A binder for this site on a KH domain-containing protein from an unclassified Campylobacter has to cover hydrophobic side chains while accommodating the charges around them. Phenylalanine, valine and methionine lie among glutamates on the target's strands, and the neighboring helices carry both acids and bases.

Target: MVKEFIFTYAKTIAANPERLEIFVEEKENNLIDIVIMATKIDAGRLIGKSGKIITAIKTIAVNHKNTQKLNYKITVKTFDE

Starting antibody Fv: VH: QVQLQESGPGLVAPSQSLSITCTVSGFPDSTSLLNWVRQPPGKGLEWLGMIANSRFIRYNSALKSRLSISKDNSKSQVFLKMNSLHTDDTARYYCARTRKEALAYWGQGTTLTVSS VL: DIVLTQSPASLSASVGETVTITCRASGNIFYELAWYQQKQGKSPQLLVYYASNLADGVPSRFSGSGSGTQYSLKINSLQPDDFGSYYCQHGITFPYTFGGGTKLEIK

This is the structural model for those sequences.
Amino acid sequence: MVKEFIFTYAKTIAANPERLEIFVEEKENNLIDIVIMATKIDAGRLIGKSGKIITAIKTIAVNHKNTQKLNYKITVKTFDE
Amino acid sequence: QVQLQESGPGLVAPSQSLSITCTVSGFPDSTSLLNWVRQPPGKGLEWLGMIANSRFIRYNSALKSRLSISKDNSKSQVFLKMNSLHTDDTARYYCARTRKEALAYWGQGTTLTVSS
Amino acid sequence: DIVLTQSPASLSASVGETVTITCRASGNIFYELAWYQQKQGKSPQLLVYYASNLADGVPSRFSGSGSGTQYSLKINSLQPDDFGSYYCQHGITFPYTFGGGTKLEIK
């Protein structure tokens, strides 16, 4: 399951993995919208320098064994503080 | 320690609107990840919606046209508004905070009665 | 929307017995299932998240299990404090929904 894989990977990167949350929506045109909610510090970690970390996460999602030809949109958002 | 407390009008007439406030303390980003759940007397729980942050709000599909969730970060408050009330909206209304993908913290709830 | 069907709707049991409550989903929820306990006149309390993880402070006589569309809550050696209502809830995608509840009564 792509959601579970992404969330597990995000937890290995985060400084505060216990504060991470993940949300999933099915959208039109086989789009799966995945939102990772994190602290500001962990949002920075998940995005990474020049977006390298979030790009790796998206690449893993595209190459995951996805038999449904699904399109993923993966976004990191922060809590309001 | 996280504390959630709901407050509302108690009694409202049909066709009127409801506003219930959840006041949150004891947690950073205290108004994020707040859910609303209701329970009619003697019945089960119904998820109404959540606000994850100010730009990420989701609603129960059946009630979406009547619901609005908003927040005031400066007061650590989250609001549930529901319009076009009818007697079936009589219930105890809870706010609850998500942690680890579950509703880990709950307020004590506030009762709304919709009666002519 | 995913529908959760709990069974039984109610049951009576004695202190010391073991009971199992089930929750069936209308579609695969991939372990994204929580269990809540609600004692009469009180707010719900989280017991189990992600199908099998006990929330902090929950006694080990509670256990959650399941996969796919079929999940269970097992309560070993019932204590007087365990009587009340139990609800399952899925978090796989919006909107979230609850099961209809199971009322556990002392016999």

The structures and outcomes here are all computed, so a prediction decides each verdict and nothing is measured. Binder residues are marked heavy or light, and numbering runs sequentially along each chain. Each mutant is made from and compared with the reference, the best design so far, which at first is the starting Fv.

Status of heavy L33H with heavy A52V: predicted affinity greatly diminished versus the reference. Heavy Leu33 lies against target Glu21, Phe23 and Phe79, and heavy Ala52 also meets Phe23. The mutant cannot be placed reliably, so a polar histidine or a crowding valine beside these rings is only a possible explanation.

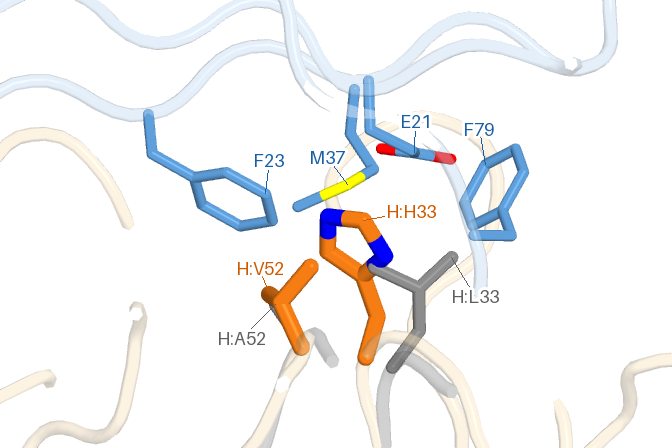
Heavy L33H and A52V, laid onto the reference pose near target Glu21, Phe23, Met37 and Phe79, with old side chains gray, new ones orange and target residues blue. Each close-up shows one of several predicted models, with close polar atoms joined by dashes; the discussion ignores those that don't recur across predictions.

With heavy R99Y and light Y96I in place, predicted binding is about the same as for the reference. Heavy Tyr99 skims target Glu18 and Glu21 as the arginine does, and light Ile96 gives up a faint touch on target Phe23. Both positions seem peripheral in this pose, and neither edit is kept.

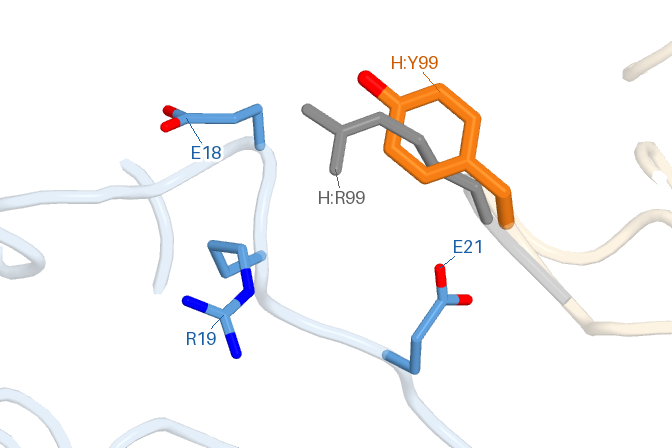
Heavy R99Y beside target Glu18, Arg19 and Glu21.

With heavy D29E and light Y96L, the computed affinity falls. In the reference, heavy Asp29 forms a salt bridge with target Arg19 and rests on Phe79, while light Tyr96 grazes target Phe23. No dependable pose emerges to show whether the longer acid or the missing ring is responsible.

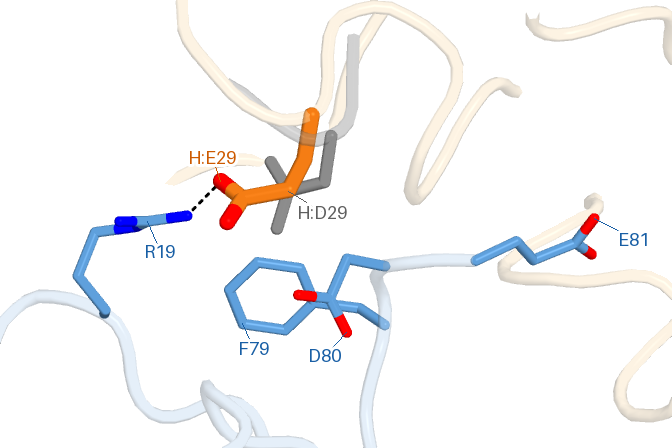
Heavy D29E near target Arg19, Phe79, Asp80 and Glu81.

Status of heavy T31G with light I92Y: predicted affinity greatly improved. In CDR-L3, light Ile92 touches target Met1, whereas Tyr92 lies against target Val24 and Glu26 and hydrogen bonds to the latter. A ring tipped with a hydroxyl plausibly suits this partly greasy, partly acidic strand. Heavy position 31 has no lasting contact either way, though glycine could help by freeing the loop. Both edits enter the reference.

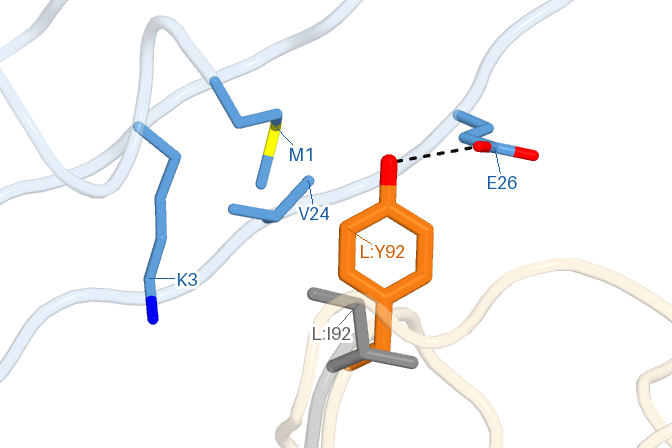
Light I92Y among target Met1, Lys3, Val24 and Glu26.

With heavy M50Y and heavy R99E in place, modelled binding is far weaker. Heavy Met50 sits on target Phe23, and in this reference heavy Arg99 pairs with target Glu18. The mutant's pose is uncertain, but a rigid tyrosine may crowd Phe23, and the charge reversal would set acid against acid.

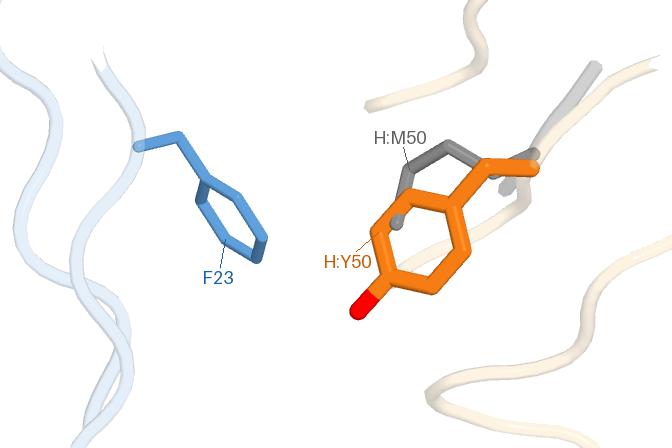
Heavy M50Y next to target Phe23.

With heavy F56D and light Y92W, the expected affinity falls sharply, and no trustworthy pose remains. Heavy Phe56 covers target Phe23, Val35 and Lys77, a surface that a small carboxylate probably cannot bury. Tryptophan also lacks the hydroxyl that light Tyr92 can offer target Glu26. Either loss could matter.

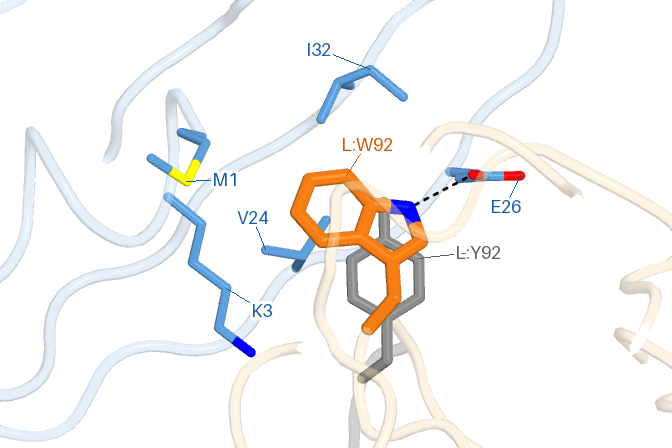
Light Y92W with target Met1, Lys3, Val24, Glu26 and Ile32.

Status of heavy D29E, S32Y and S54R: predicted affinity retained. Heavy Glu29 keeps the salt bridge to target Arg19 but leaves Phe79. Heavy Tyr32 only brushes that ring, which the serine packs against, and heavy Arg54 just reaches target Glu81. New hydrogen bonds from neighboring residues may offset the lost packing. The reference stands.

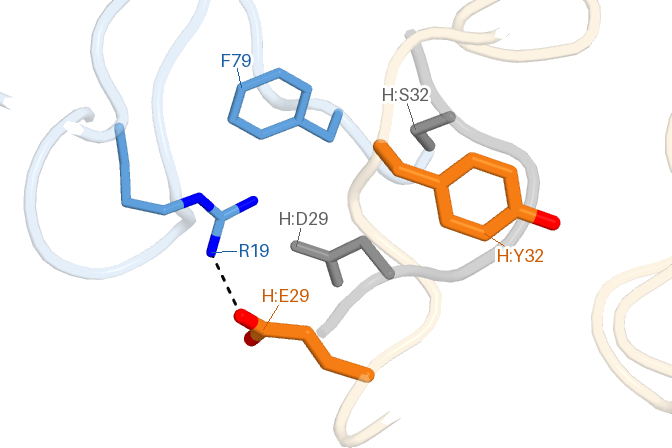
Heavy D29E and S32Y near target Arg19 and Phe79, with the reference laid onto the new pose.

With heavy N53A, light Y50N and light Y96H in place, predicted binding is weaker. Heavy Asn53 contacts target Met37 and Phe79 and hydrogen bonds to the Thr78 backbone. In the mutant the pose moves, and the alanine's backbone bonds to target Glu21. Light Asn50 loses the tyrosine's hydrogen bond to target Glu4, and light His96 has no steady partner. The shorter side chains may no longer hold the original alignment.

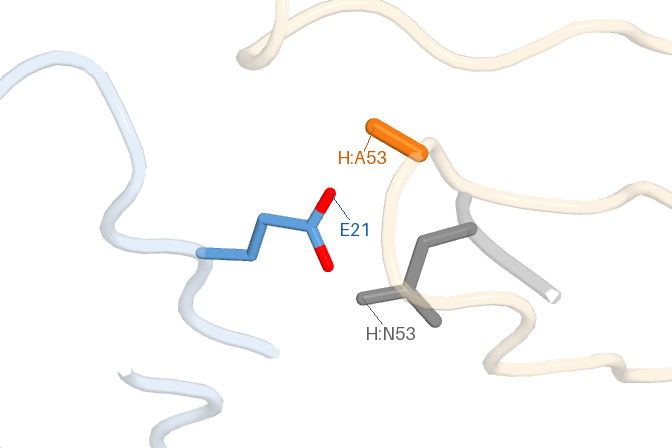
Heavy N53A by target Glu21, with the reference laid onto the new pose.

With heavy D29W, heavy R99H and light Y96F, the modelled affinity falls. Heavy Trp29 gives up the salt bridge to target Arg19, and heavy His99 the one to target Glu18. Light Phe96 settles against target Phe23 more fully than tyrosine, apparently without making up the difference.

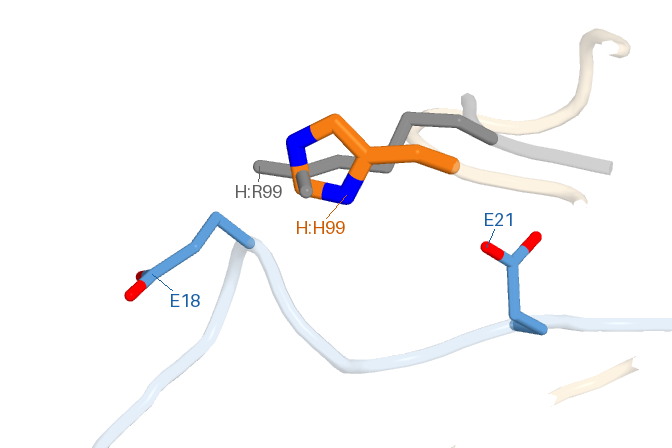
Heavy R99H facing target Glu18 and Glu21.

Status of heavy S32Y with heavy L33W: computed affinity diminished. Heavy Trp33 meets target Glu21, Phe23 and Phe79 just as leucine does, while heavy Tyr32 eases off Phe79. Heavy Ala52 loses target Phe23, and heavy Lys100 loses its backbone hydrogen bond to target Glu21, suggesting that the added bulk props the surfaces apart.

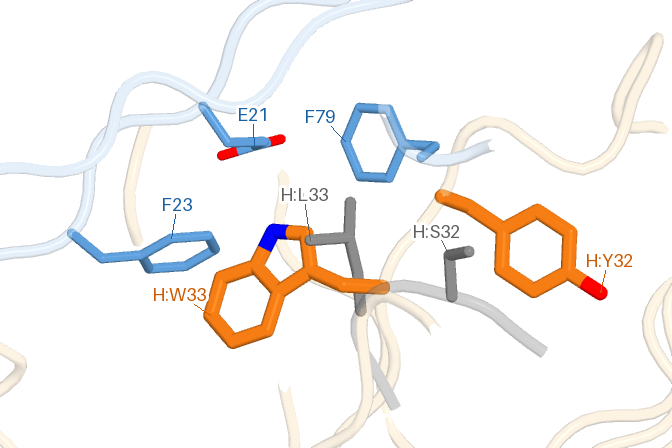
Heavy L33W and S32Y with target Glu21, Phe23 and Phe79.

With heavy F56Q and light F94L in place, binding is predicted to be far weaker. Heavy Gln56 keeps target Phe23 but exchanges Val35 and Lys77 for Met37. Light Leu94 keeps target Glu25 and gains a backbone hydrogen bond with Val24, but leaves Phe23. The binder slides, and heavy Leu33 comes off target Glu21 and Phe79. Removing both rings probably loosens the enclosure around Phe23.

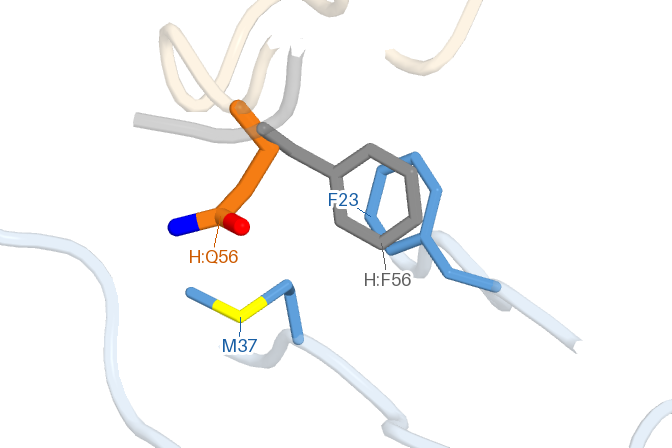
Heavy F56Q beside target Phe23 and Met37, with the reference laid onto the new pose.

With heavy R58K and light F94Y, the predicted affinity falls steeply. Heavy Arg58 lies along target Glu25 and forms a salt bridge with it, and light Phe94 touches target Phe23 and Glu25. Lysine may pair less well than the flat guanidinium, or the added hydroxyl may lack room. Without a reliable pose, the cause stays open.

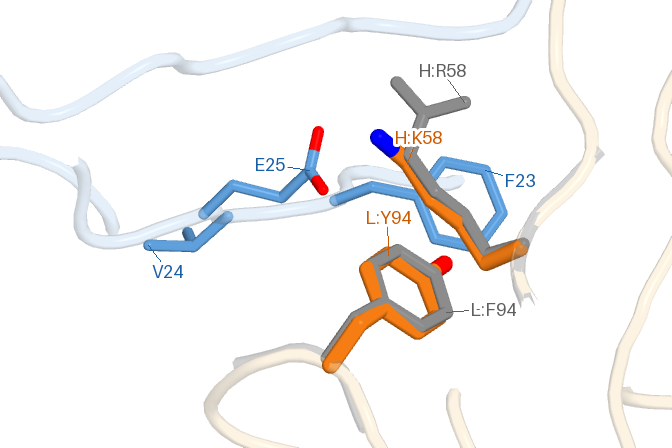
Light F94Y and heavy R58K, laid onto the reference pose near target Phe23, Val24 and Glu25.

Status of heavy S32Y with heavy T98L: modelled affinity improved. Heavy Thr98 in CDR-H3 hardly reaches target Glu21, whereas the longer leucine packs against it. Heavy Tyr32 lets go of target Phe79, but other CDR-H1 residues engage: heavy Phe27 and the Gly31 backbone meet target Arg19, and heavy Ser30 hydrogen bonds to target Asp80. Better filling and a reseated loop may outweigh some lost CDR-H2 packing. Both edits join the reference.

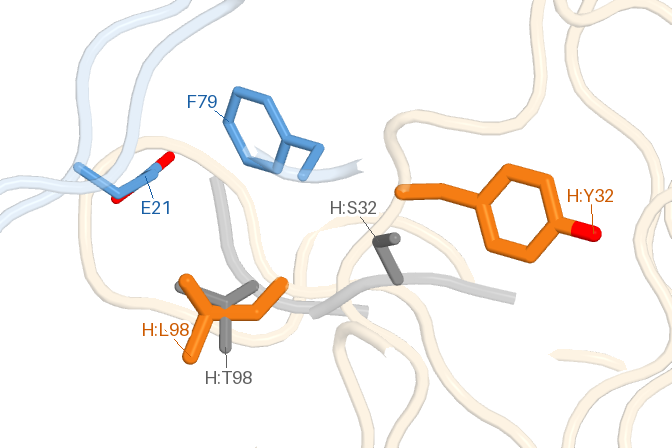
Heavy S32Y and T98L near target Glu21 and Phe79.

With heavy L33V, heavy R99Q and light E32N in place, predicted binding is stronger. Heavy Val33 releases target Glu21 but holds Phe23 and Phe79, and heavy Gln99 stays as marginal as the arginine. Light Asn32 replaces a salt bridge to target Lys3 with a hydrogen bond. Heavy Leu98 now reaches target Phe23, and heavy Glu101 packs against target Phe7 and Ile22. The smaller valine may allow a closer fit, though its share is not isolated. This mutant becomes the reference.

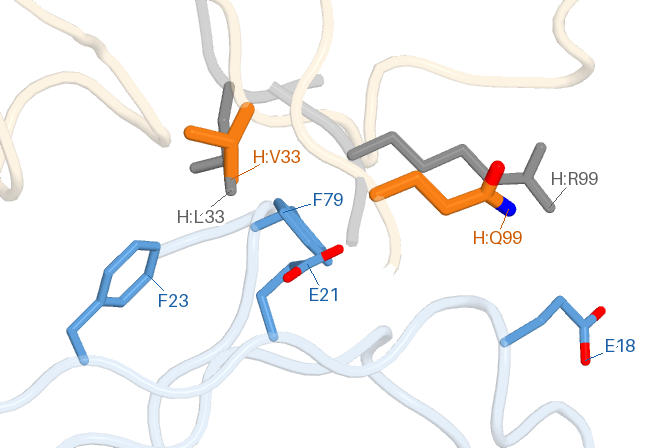
Heavy L33V and R99Q among target Glu18, Glu21, Phe23 and Phe79.

With heavy Y32F and heavy S54T, the computed affinity stays where it is. Either ring at heavy position 32 only grazes target Phe79. Heavy Thr54 loses the serine's hydrogen bonding to target Glu81, while heavy Asn53 picks up Phe79. Bonds to the target's last residue may be worth little, and the reference is unchanged.

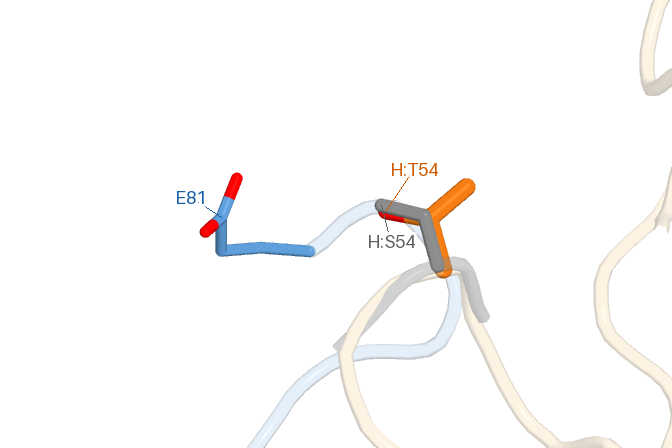
Heavy S54T next to target Glu81.

Status of light Y31T with light Y96W: expected affinity retained. Light Thr31 hydrogen bonds to target Glu4 where tyrosine has no steady contact, and light Trp96 firms up the touch on target Phe23. Light Tyr50 takes over from Asn32 in bonding to target Lys3. The contacts do not explain why these additions bring no gain, and neither edit is kept.

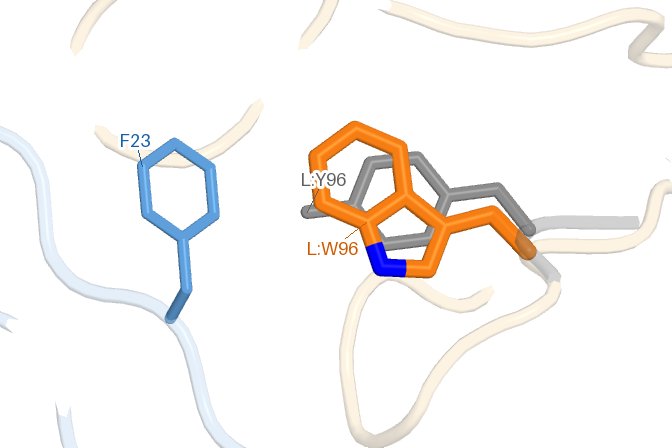
Light Y96W beside target Phe23.

With light F30G, T93I and F94L in place, modelled binding is about the same. Light Gly30 gives up target Met1, and light Ile93 trades a hydrogen bond to the target Val24 backbone for packing along Val24, Glu25 and Glu26. Light Leu94 keeps target Phe23 and Glu25 and pairs backbone to backbone with Val24. Leucine thus seems tolerable in this setting, with heavy Phe56 present. The reference stands.

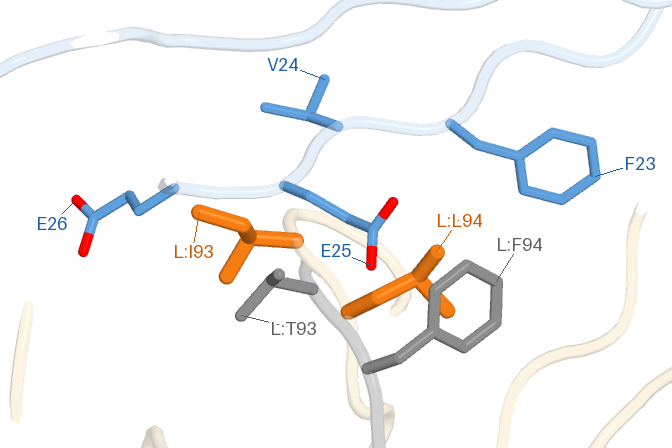
Light F94L and T93I along target Phe23, Val24, Glu25 and Glu26.

With heavy E101Q, light G91S and light T93I, the predicted affinity holds level. Heavy Gln101 loses the salt bridge to target Lys3, keeps its contacts with Phe7, Ile22 and Glu21, and adds a hydrogen bond to the Ile22 backbone. Light Ser91 gains a backbone bond to target Lys3, and light Ile93 again swaps a hydrogen bond for packing. These exchanges appear to balance, and none is carried forward.

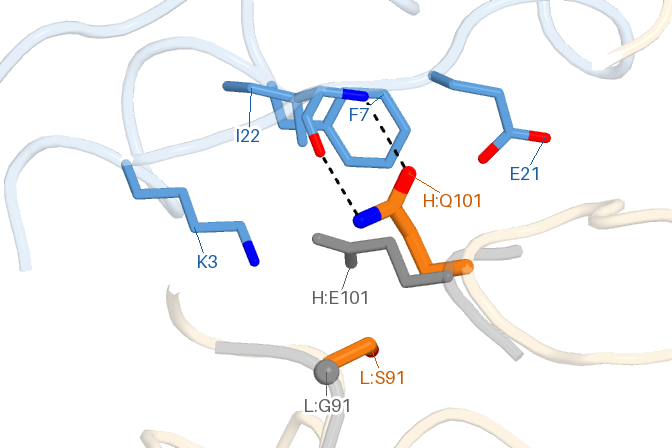
Heavy E101Q and light G91S with target Lys3, Phe7, Glu21 and Ile22.

The best design overall carries heavy T31G, S32Y, L33V, T98L and R99Q with light E32N and I92Y. Its interface is modelled with confidence, and it is predicted to bind far better than the starting Fv.

Final design: VH: QVQLQESGPGLVAPSQSLSITCTVSGFPDSGYVLNWVRQPPGKGLEWLGMIANSRFIRYNSALKSRLSISKDNSKSQVFLKMNSLHTDDTARYYCARLQKEALAYWGQGTTLTVSS VL: DIVLTQSPASLSASVGETVTITCRASGNIFYNLAWYQQKQGKSPQLLVYYASNLADGVPSRFSGSGSGTQYSLKINSLQPDDFGSYYCQHGYTFPYTFGGGTKLEIK

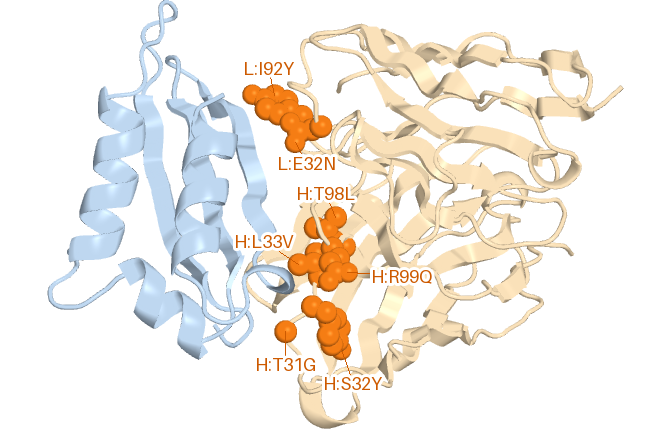
The whole final complex, with the target pale blue, the binder pale orange and the side chains that differ from the start as orange spheres.

The predictions favor a closely fitted hydrophobic enclosure around target Phe23, although edits come in groups and each preference is an inference. That enclosure uses a compact aliphatic residue at heavy position 33, together with heavy Met50, Phe56 and Leu98, and a nonpolar residue at light position 94. Next to it, they favor light Tyr92, which both packs along the target strand and hydrogen bonds to Glu26.

Around the rim, the favored designs keep an acid at heavy position 29 for target Arg19, heavy Arg58 for target Glu25 and heavy Asn53 for the target Thr78 backbone. The CDR-H3 backbone bonds to target Glu21, and neutral hydrogen bonding appears sufficient for target Lys3. The changes to avoid are those seen in mutants with weaker predicted binding: large rings at heavy positions 29, 33 or 50, polar replacements for heavy Phe56, and an acid at heavy position 99 facing the target's glutamates. Even the conservative pairing of heavy Lys58 with light Tyr94 is strongly disfavored.